The starting design is a helical minibinder of 87 residues, and its target is a DUF4258 domain-containing protein from an unclassified member of the Parcubacteria group.

Target sequence: MLRIVFSSHALYQMRERNIPRRLVIATLNYPDRTAAQSNQRVRAVKLFKRNKKKYLIVTIYEERANVQKVITVFITSKIKKFLNSL

Starting binder: MTPEERERLFREFEREFKRMIKEIAGLPPGERREAARELVRFFLRMRRTVPLTPDEQEDVAYALLQLGPKNPEAANIFYDELEIAEQ

Structure prediction before any mutation:
């Protein structure tokens, strides 16, 4: 029902930072925390573990009708810093 | 370019990037689009000029995230213009 599409910038970030598409989708479907960015844009974040280390995937997406468009994506190990900024 | 020169150049870019973000937060609605376009041009120039380390990329991302809460409309315009510029 919901379609997920990616902006050119989001695809660039995913390629540049080696962020798997499936983890971005998981962040949108099952976020650990969300915050409004603007009227139609949401910041969604999810913790995951890789090689015994924790990382946060941060997305900004917008939703119109049945489409979620990922505007940007990044991954960070600075979890406390980024969570405190929400 | 030496590692030290590269790091100094990045710090100068980061400082100016943060300054531009702070200035947009205070702008009236009519001035936000051009300011966001200027910020996009600066962001892309920084990315082309300095091969950022992963840690530096996270610092830039953190600075950019501050734009949304401070000026949501400017943040929307920034990402719209960035998408156009990257096509």
């Amino acid at each position: 029902m919901l379609r997920i599409v990616f902006s050119s910038h989001a695809l660039y970030q995913m390629r540049e930072r080696n962020i798997p598409r499936r983890l971005v989708i998981a962040t949108l479907n099952y976020p650990d925390r969300t915050a409004a960015q603007s009227n139609q844009r949401v910041r969604a974040v999810k913790l995951f573990k890789r090689n015994k280390k924790k990382y946060l995937i941060v997305t900004i997406y917008e939703e119109r009708a049945n489409v979620q468009k990922v505007i940007t994506v990044f991954i960070t190990s600075k979890i406390k810093k980024f969570l405190n900024s929400l | 370019m030496t590692p030290e020169e590269r790091e100094r150049l990045f710090r100068e870019f980061e400082r100016e990037f943060k300054r531009m973000i702070k200035e947009i937060a205070g702008l009236p609605p009519g001035e936000r689009r051009e300011a966001a376009r200027e910020l996009v041009r600066f962001f892309l120039r920084m990315r082309r000029t300095v091969p950022l380390t992963p840690d530096e990329q996270e610092d830039v991302a953190y600075a950019l995230l501050q734009l949304g809460p401070k000026n949501p409309e400017a943040a929307n315009i920034f990402y719209d213009e960035l998408e156009i510029a990257e096509q």

The binder's third helix runs from target R17, past the strand bearing F74, to the helix holding K81, F82 and S85. Its fourth helix stretches from target S38 and R41 to H9, while its second touches target H9 and Y12. All structures and outcomes here come from computation, with nothing measured at the bench. Each trial alters the current lead, which at first is this design.

Q: Binder Y62, in the third helix, rests against target K81, F82 and S85. What does Y62K do?

A: Predicted affinity falls, and the binder can no longer be placed reliably. Lysine probably suffers from losing the ring and bringing positive charge near target K81.

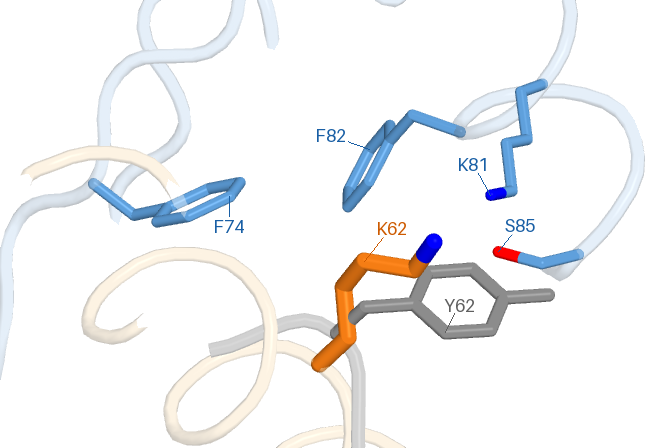
Y62K beside target F74, K81, F82 and S85, with the old side chain gray, the new one orange and target residues blue. Throughout, dashed lines are the polar contacts of just the one model drawn; only those that persist from model to model count as bonds in the text.

Q: Binder L82, in the fourth helix, leans on target H9. How does L82N fare?

A: It underperforms in silico, leaving the binding mode uncertain. Polar asparagine may cover the histidine ring less well than leucine.

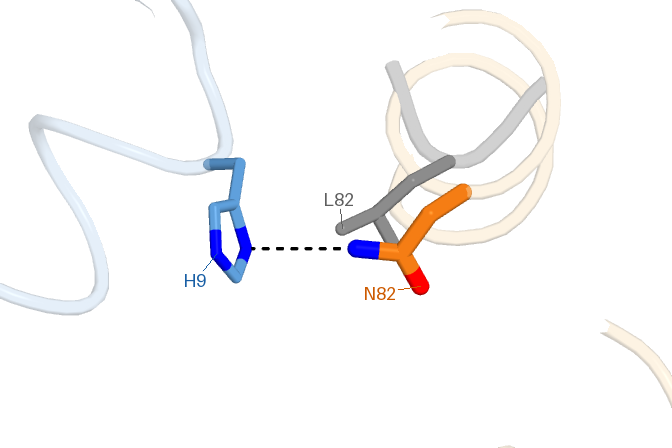
L82N next to target H9.

Q: Binder Y62 meets the target's last helix, L65 touches target R43, F74 and F82, and E83 hydrogen-bonds to the backbone of target S8 and H9. What comes of Y62L+L65F+E83R?

A: The modelled interaction gets much weaker, with no dependable placement. Reshaping two central side chains and reversing a charge could each hurt, but their effects cannot be separated.

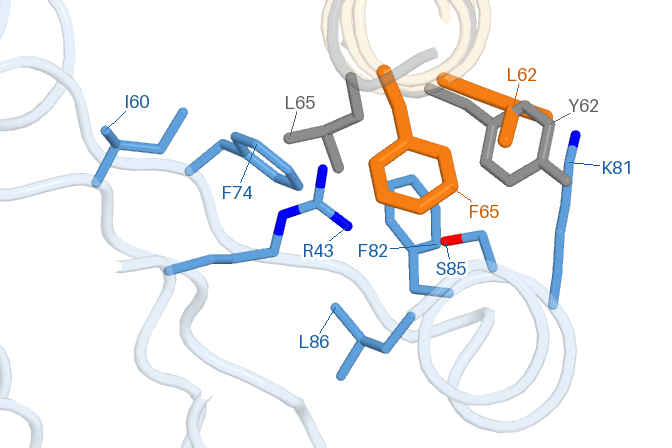
L65F and Y62L, overlaid on the earlier pose, near target R43, F74, K81 and F82.

Q: Binder P54 and D55 only graze target R17 and K78, respectively, while L65 lies against target F74 and F82. What about P54T+D55T+L65V?

A: The set is expected to reduce affinity, and the pose becomes doubtful. Valine's shorter reach is a plausible cause, though the threonines may contribute.

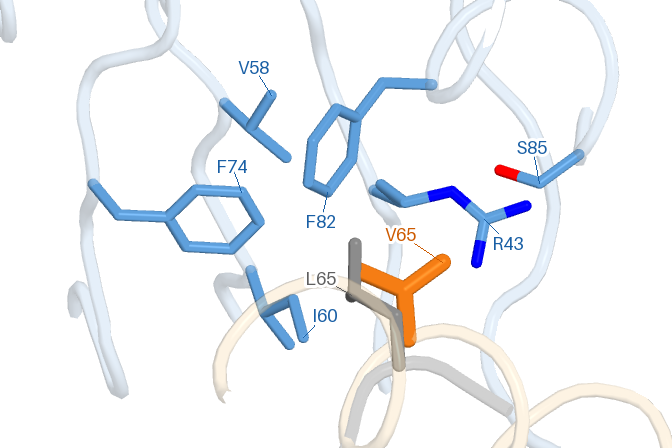
L65V among target R43, V58, F74 and F82.

Q: Returning to binder L82 and its contact with target H9, what happens with L82F?

A: Predicted affinity drops. Phenylalanine still touches H9, but binder E83 loses its hold on target S8 and pairs with target K69. The larger ring may nudge the helix out of position.

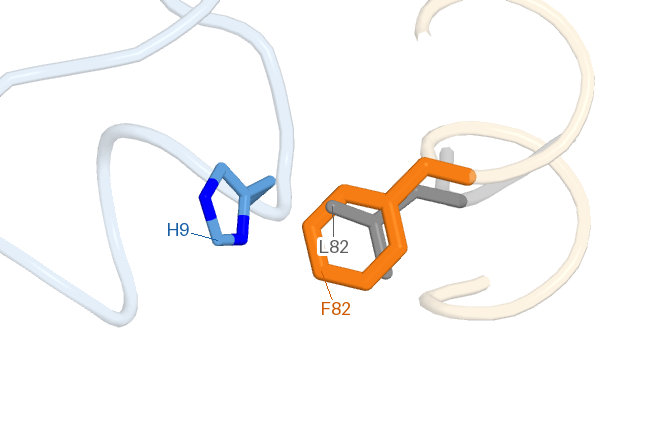
L82F alongside target H9.

Q: And L82S, at the same spot against target H9?

A: The modelled interaction becomes far weaker, and no trustworthy pose emerges. With asparagine and phenylalanine also trailing, the site seems to prefer leucine's particular size and nonpolar surface.

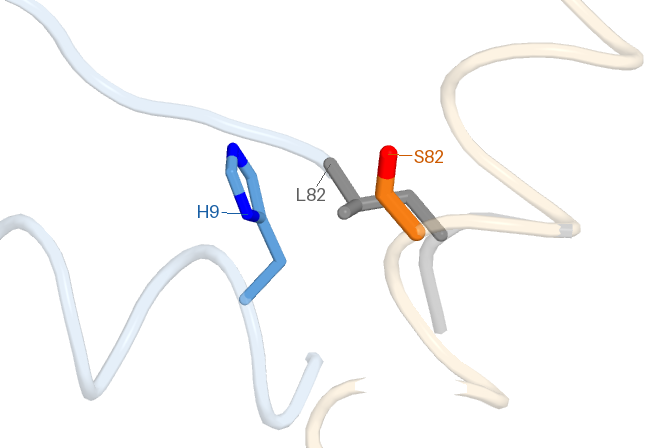
L82S facing target H9.

Q: Binder A75, in the fourth helix, just brushes target Q37 and R41. What does A75Q bring?

A: Predicted affinity is essentially unchanged, so alanine stays. Glutamine also skims target I60, which binder Y79 stops touching, but apparently forms nothing firm.

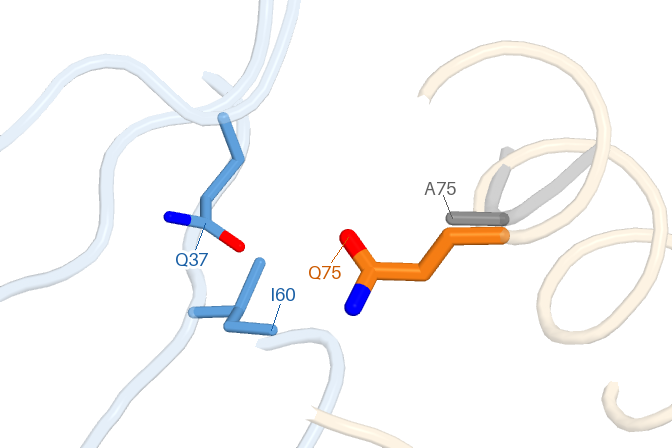
A75Q near target Q37 and I60.

Q: Binder N76 hydrogen-bonds to target S38 and, through its backbone, to R41. How does N76Q compare?

A: It underperforms in silico. Glutamine still touches R41, but those hydrogen bonds disappear, suggesting that the longer side chain puts the amide out of register.

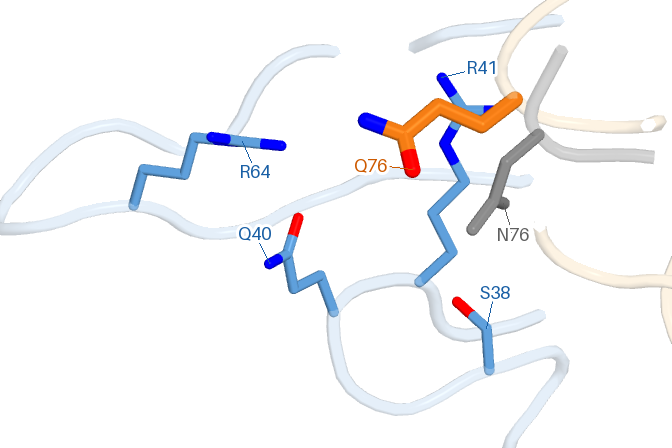
N76Q with target S38, Q40 and R41.

Q: Binder E58 forms a salt bridge with target R17 and a hydrogen bond with T76, while Y62 and L82 meet target F82 and H9, respectively. What follows from E58Q+Y62F+L82V?

A: Predicted affinity declines, and the arrangement is uncertain. These conservative swaps remove a charge, a hydroxyl and some bulk, and any of those losses could matter.

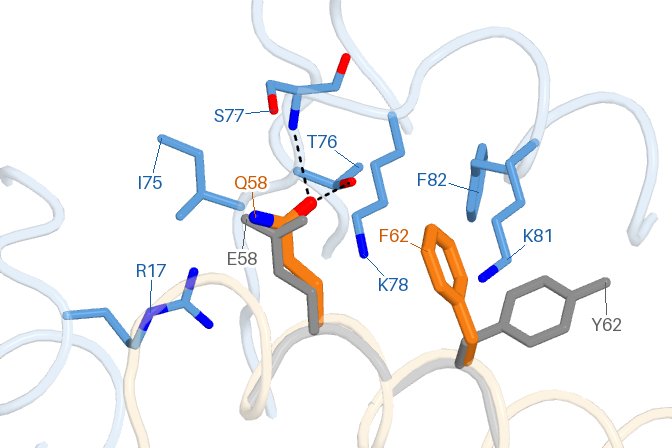
E58Q and Y62F near target R17, T76, K81 and F82.

Q: Binder A61 sits against target F74, midway along the third helix. What is the effect of A61D?

A: The modelled interaction gets much stronger, and this becomes the current lead. Aspartate keeps the F74 contact and adds a salt bridge to target R17 and a hydrogen bond to target Q13. Alanine probably left these polar neighbours underused.

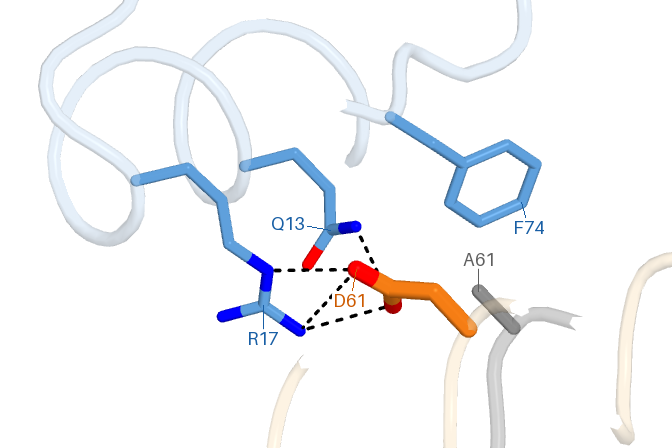
A61D amid target Q13, R17 and F74.

Q: Binder P69, late in the third helix, makes only glancing contact with target R43 and S85. How does P69I do?

A: It is expected to enhance affinity and joins D61 in the current lead. Isoleucine nestles against target S85 and L86, and binder Y62 and Q66 gain hydrogen bonds to S85. Better coverage of the target's tail is the likely benefit, though removing proline may also ease the helix.

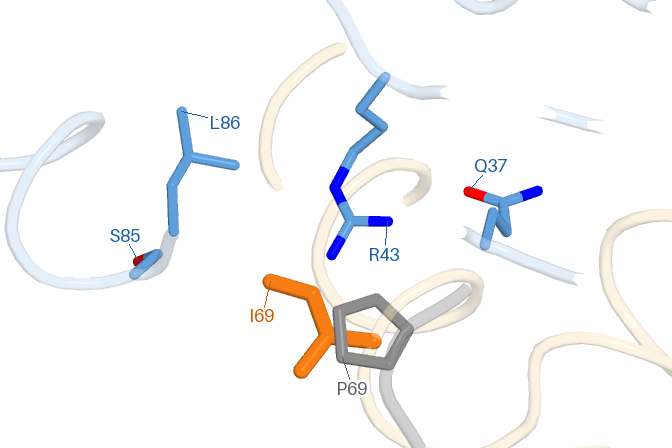
P69I beside target R43, S85 and L86.

Q: Binder Q57 touches target R17, I69 touches target S85 and L86, and E83 hydrogen-bonds to the backbone of target S8. What results from Q57D+I69Y+E83Y?

A: Predicted affinity falls sharply. D57 gains a salt bridge to R17 and Y69 bonds to the target's tail, but the S8 bond is gone, as are those from binder D61 to target Q13 and from binder Y62 and Q66 to S85. The new contacts may come at the expense of better ones, though no single swap can be blamed.

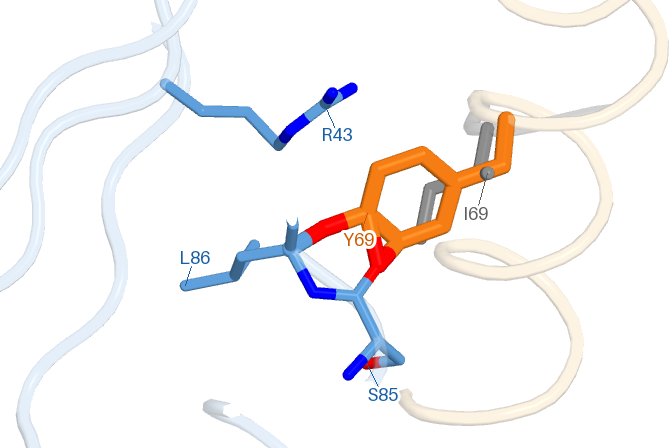
I69Y near target R43, S85 and L86.

Q: Binder Y62 now hydrogen-bonds to target S85, L65 contacts target F74, F82 and L86, and L82 still meets target H9. What does Y62F+L65Q+L82H do?

A: It underperforms badly in silico, without a convincing pose. Putting polar groups in place of both leucines probably spoils their nonpolar contacts, and the lost hydroxyl may add to the cost.

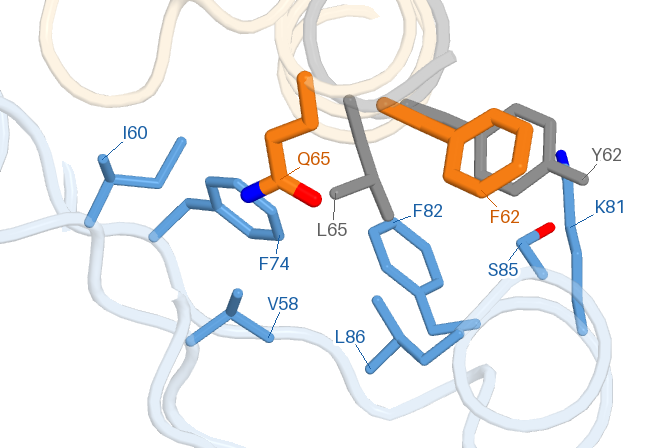
Y62F and L65Q, overlaid on the earlier pose, near target F74, F82, S85 and L86.

Q: Binder Q57, early in the third helix, lies along target R17. What about Q57H?

A: The modelled interaction holds about level, and the swap is not kept. Histidine touches R17 much as glutamine did, and new salt bridges from binder E58 to target R17 and K78 bring no clear gain.

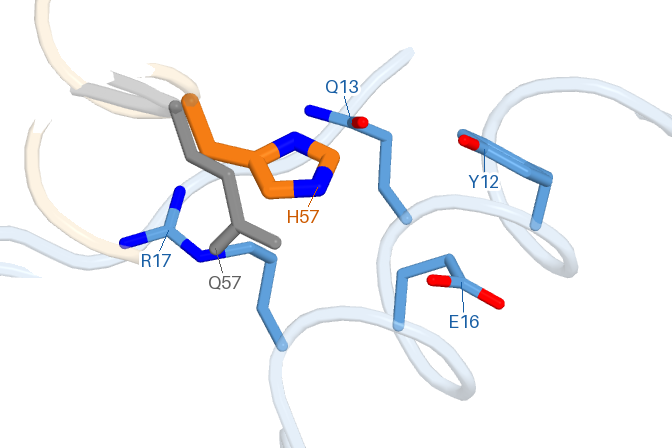
Q57H by target Y12, Q13, E16 and R17.

Q: Binder D61 engages target Q13, R17 and F74. How does D61S fare?

A: Predicted affinity goes down. Serine retains only the F74 contact, supporting the idea that aspartate's charge and reach are what count here.

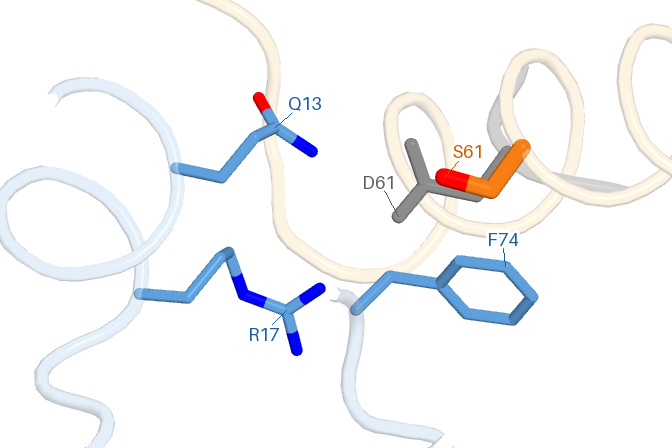
D61S with target Q13, R17 and F74.

Q: Binder P54 has no steady partner, Q57 touches target R17, and A75 grazes target Q37. What comes of P54Y+Q57H+A75F?

A: The trio outperforms the current lead in silico and replaces it. Y54 lies against target R17 and hydrogen-bonds with it, H57 contacts target Y12, E16 and R17 while bonding to Q13, and F75 reaches target Q37, I60 and F74. Since Q57H alone changed little, the gain probably requires at least one of the other swaps.

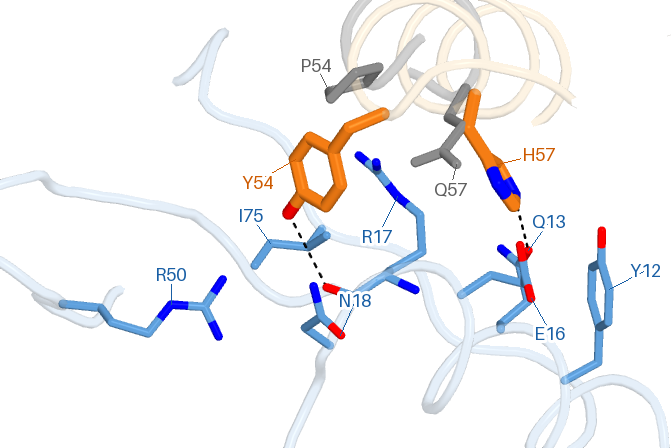
Q57H and P54Y around target Y12, Q13, E16 and R17.

Q: Binder H57 now touches target Y12, Q13, E16 and R17. What happens with H57Q?

A: The reversal is expected to reduce affinity greatly, so histidine stays. Glutamine touches only R17, and binder Y54 loses its grip on that arginine too. Histidine and tyrosine seem to work together, which would explain why histidine made little difference beside proline.

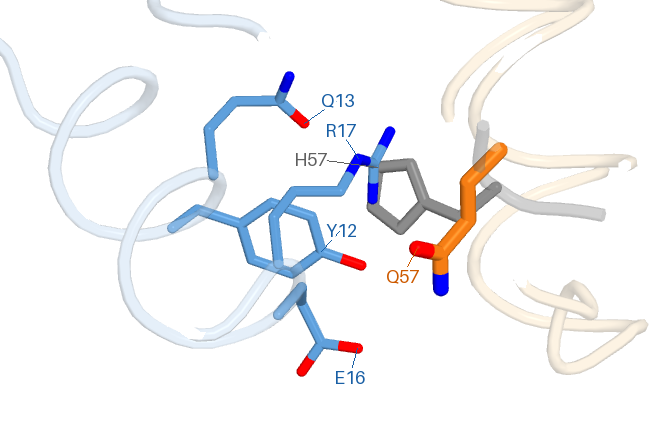
H57Q near target Y12, Q13, E16 and R17.

The best design overall carries P54Y+Q57H+A61D+P69I+A75F. It has a confidently modelled interface and far outperforms the start in silico.

Final binder: MTPEERERLFREFEREFKRMIKEIAGLPPGERREAARELVRFFLRMRRTVPLTYDEHEDVDYALLQLGIKNPEAFNIFYDELEIAEQ

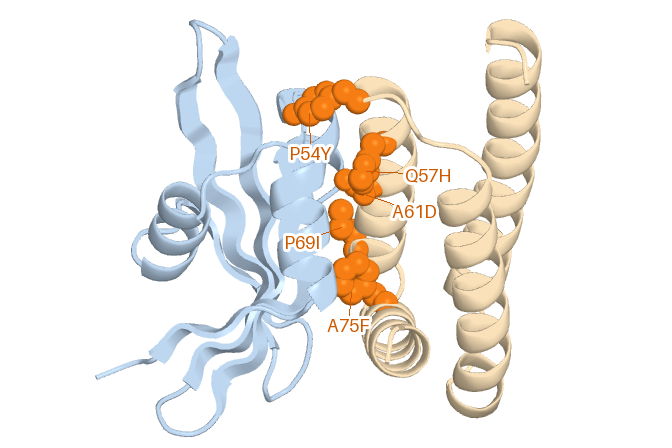
The whole final complex, with the target pale blue, the binder pale orange and side chains that differ from the start as orange spheres.

For this target, the predictions favor surrounding its Q13 and R17 with complementary binder groups: a carboxylate at 61, and histidine at 57 together with tyrosine at 54. They also favor nonpolar cover over target F74, F82 and L86, supplied by binder Y62, L65 and I69. Binder F75 extends that cover to target I60, although its own contribution was never isolated.

Along the binder's fourth helix, the models prefer leucine at 82 against target H9 and the short amide of N76 near target R41. Binder Y79 lies on the target's strands, and D59, D80 and E83 pair with target K78, R41 and K69, respectively, though none of these was tested alone.

The predictions argue against lysine at binder position 62, a polar or bulkier residue at 82, a longer amide at 76, and giving up the charge at 61 or the histidine beside Y54. Replacing L65 also lowered predicted affinity every time, though always alongside other swaps.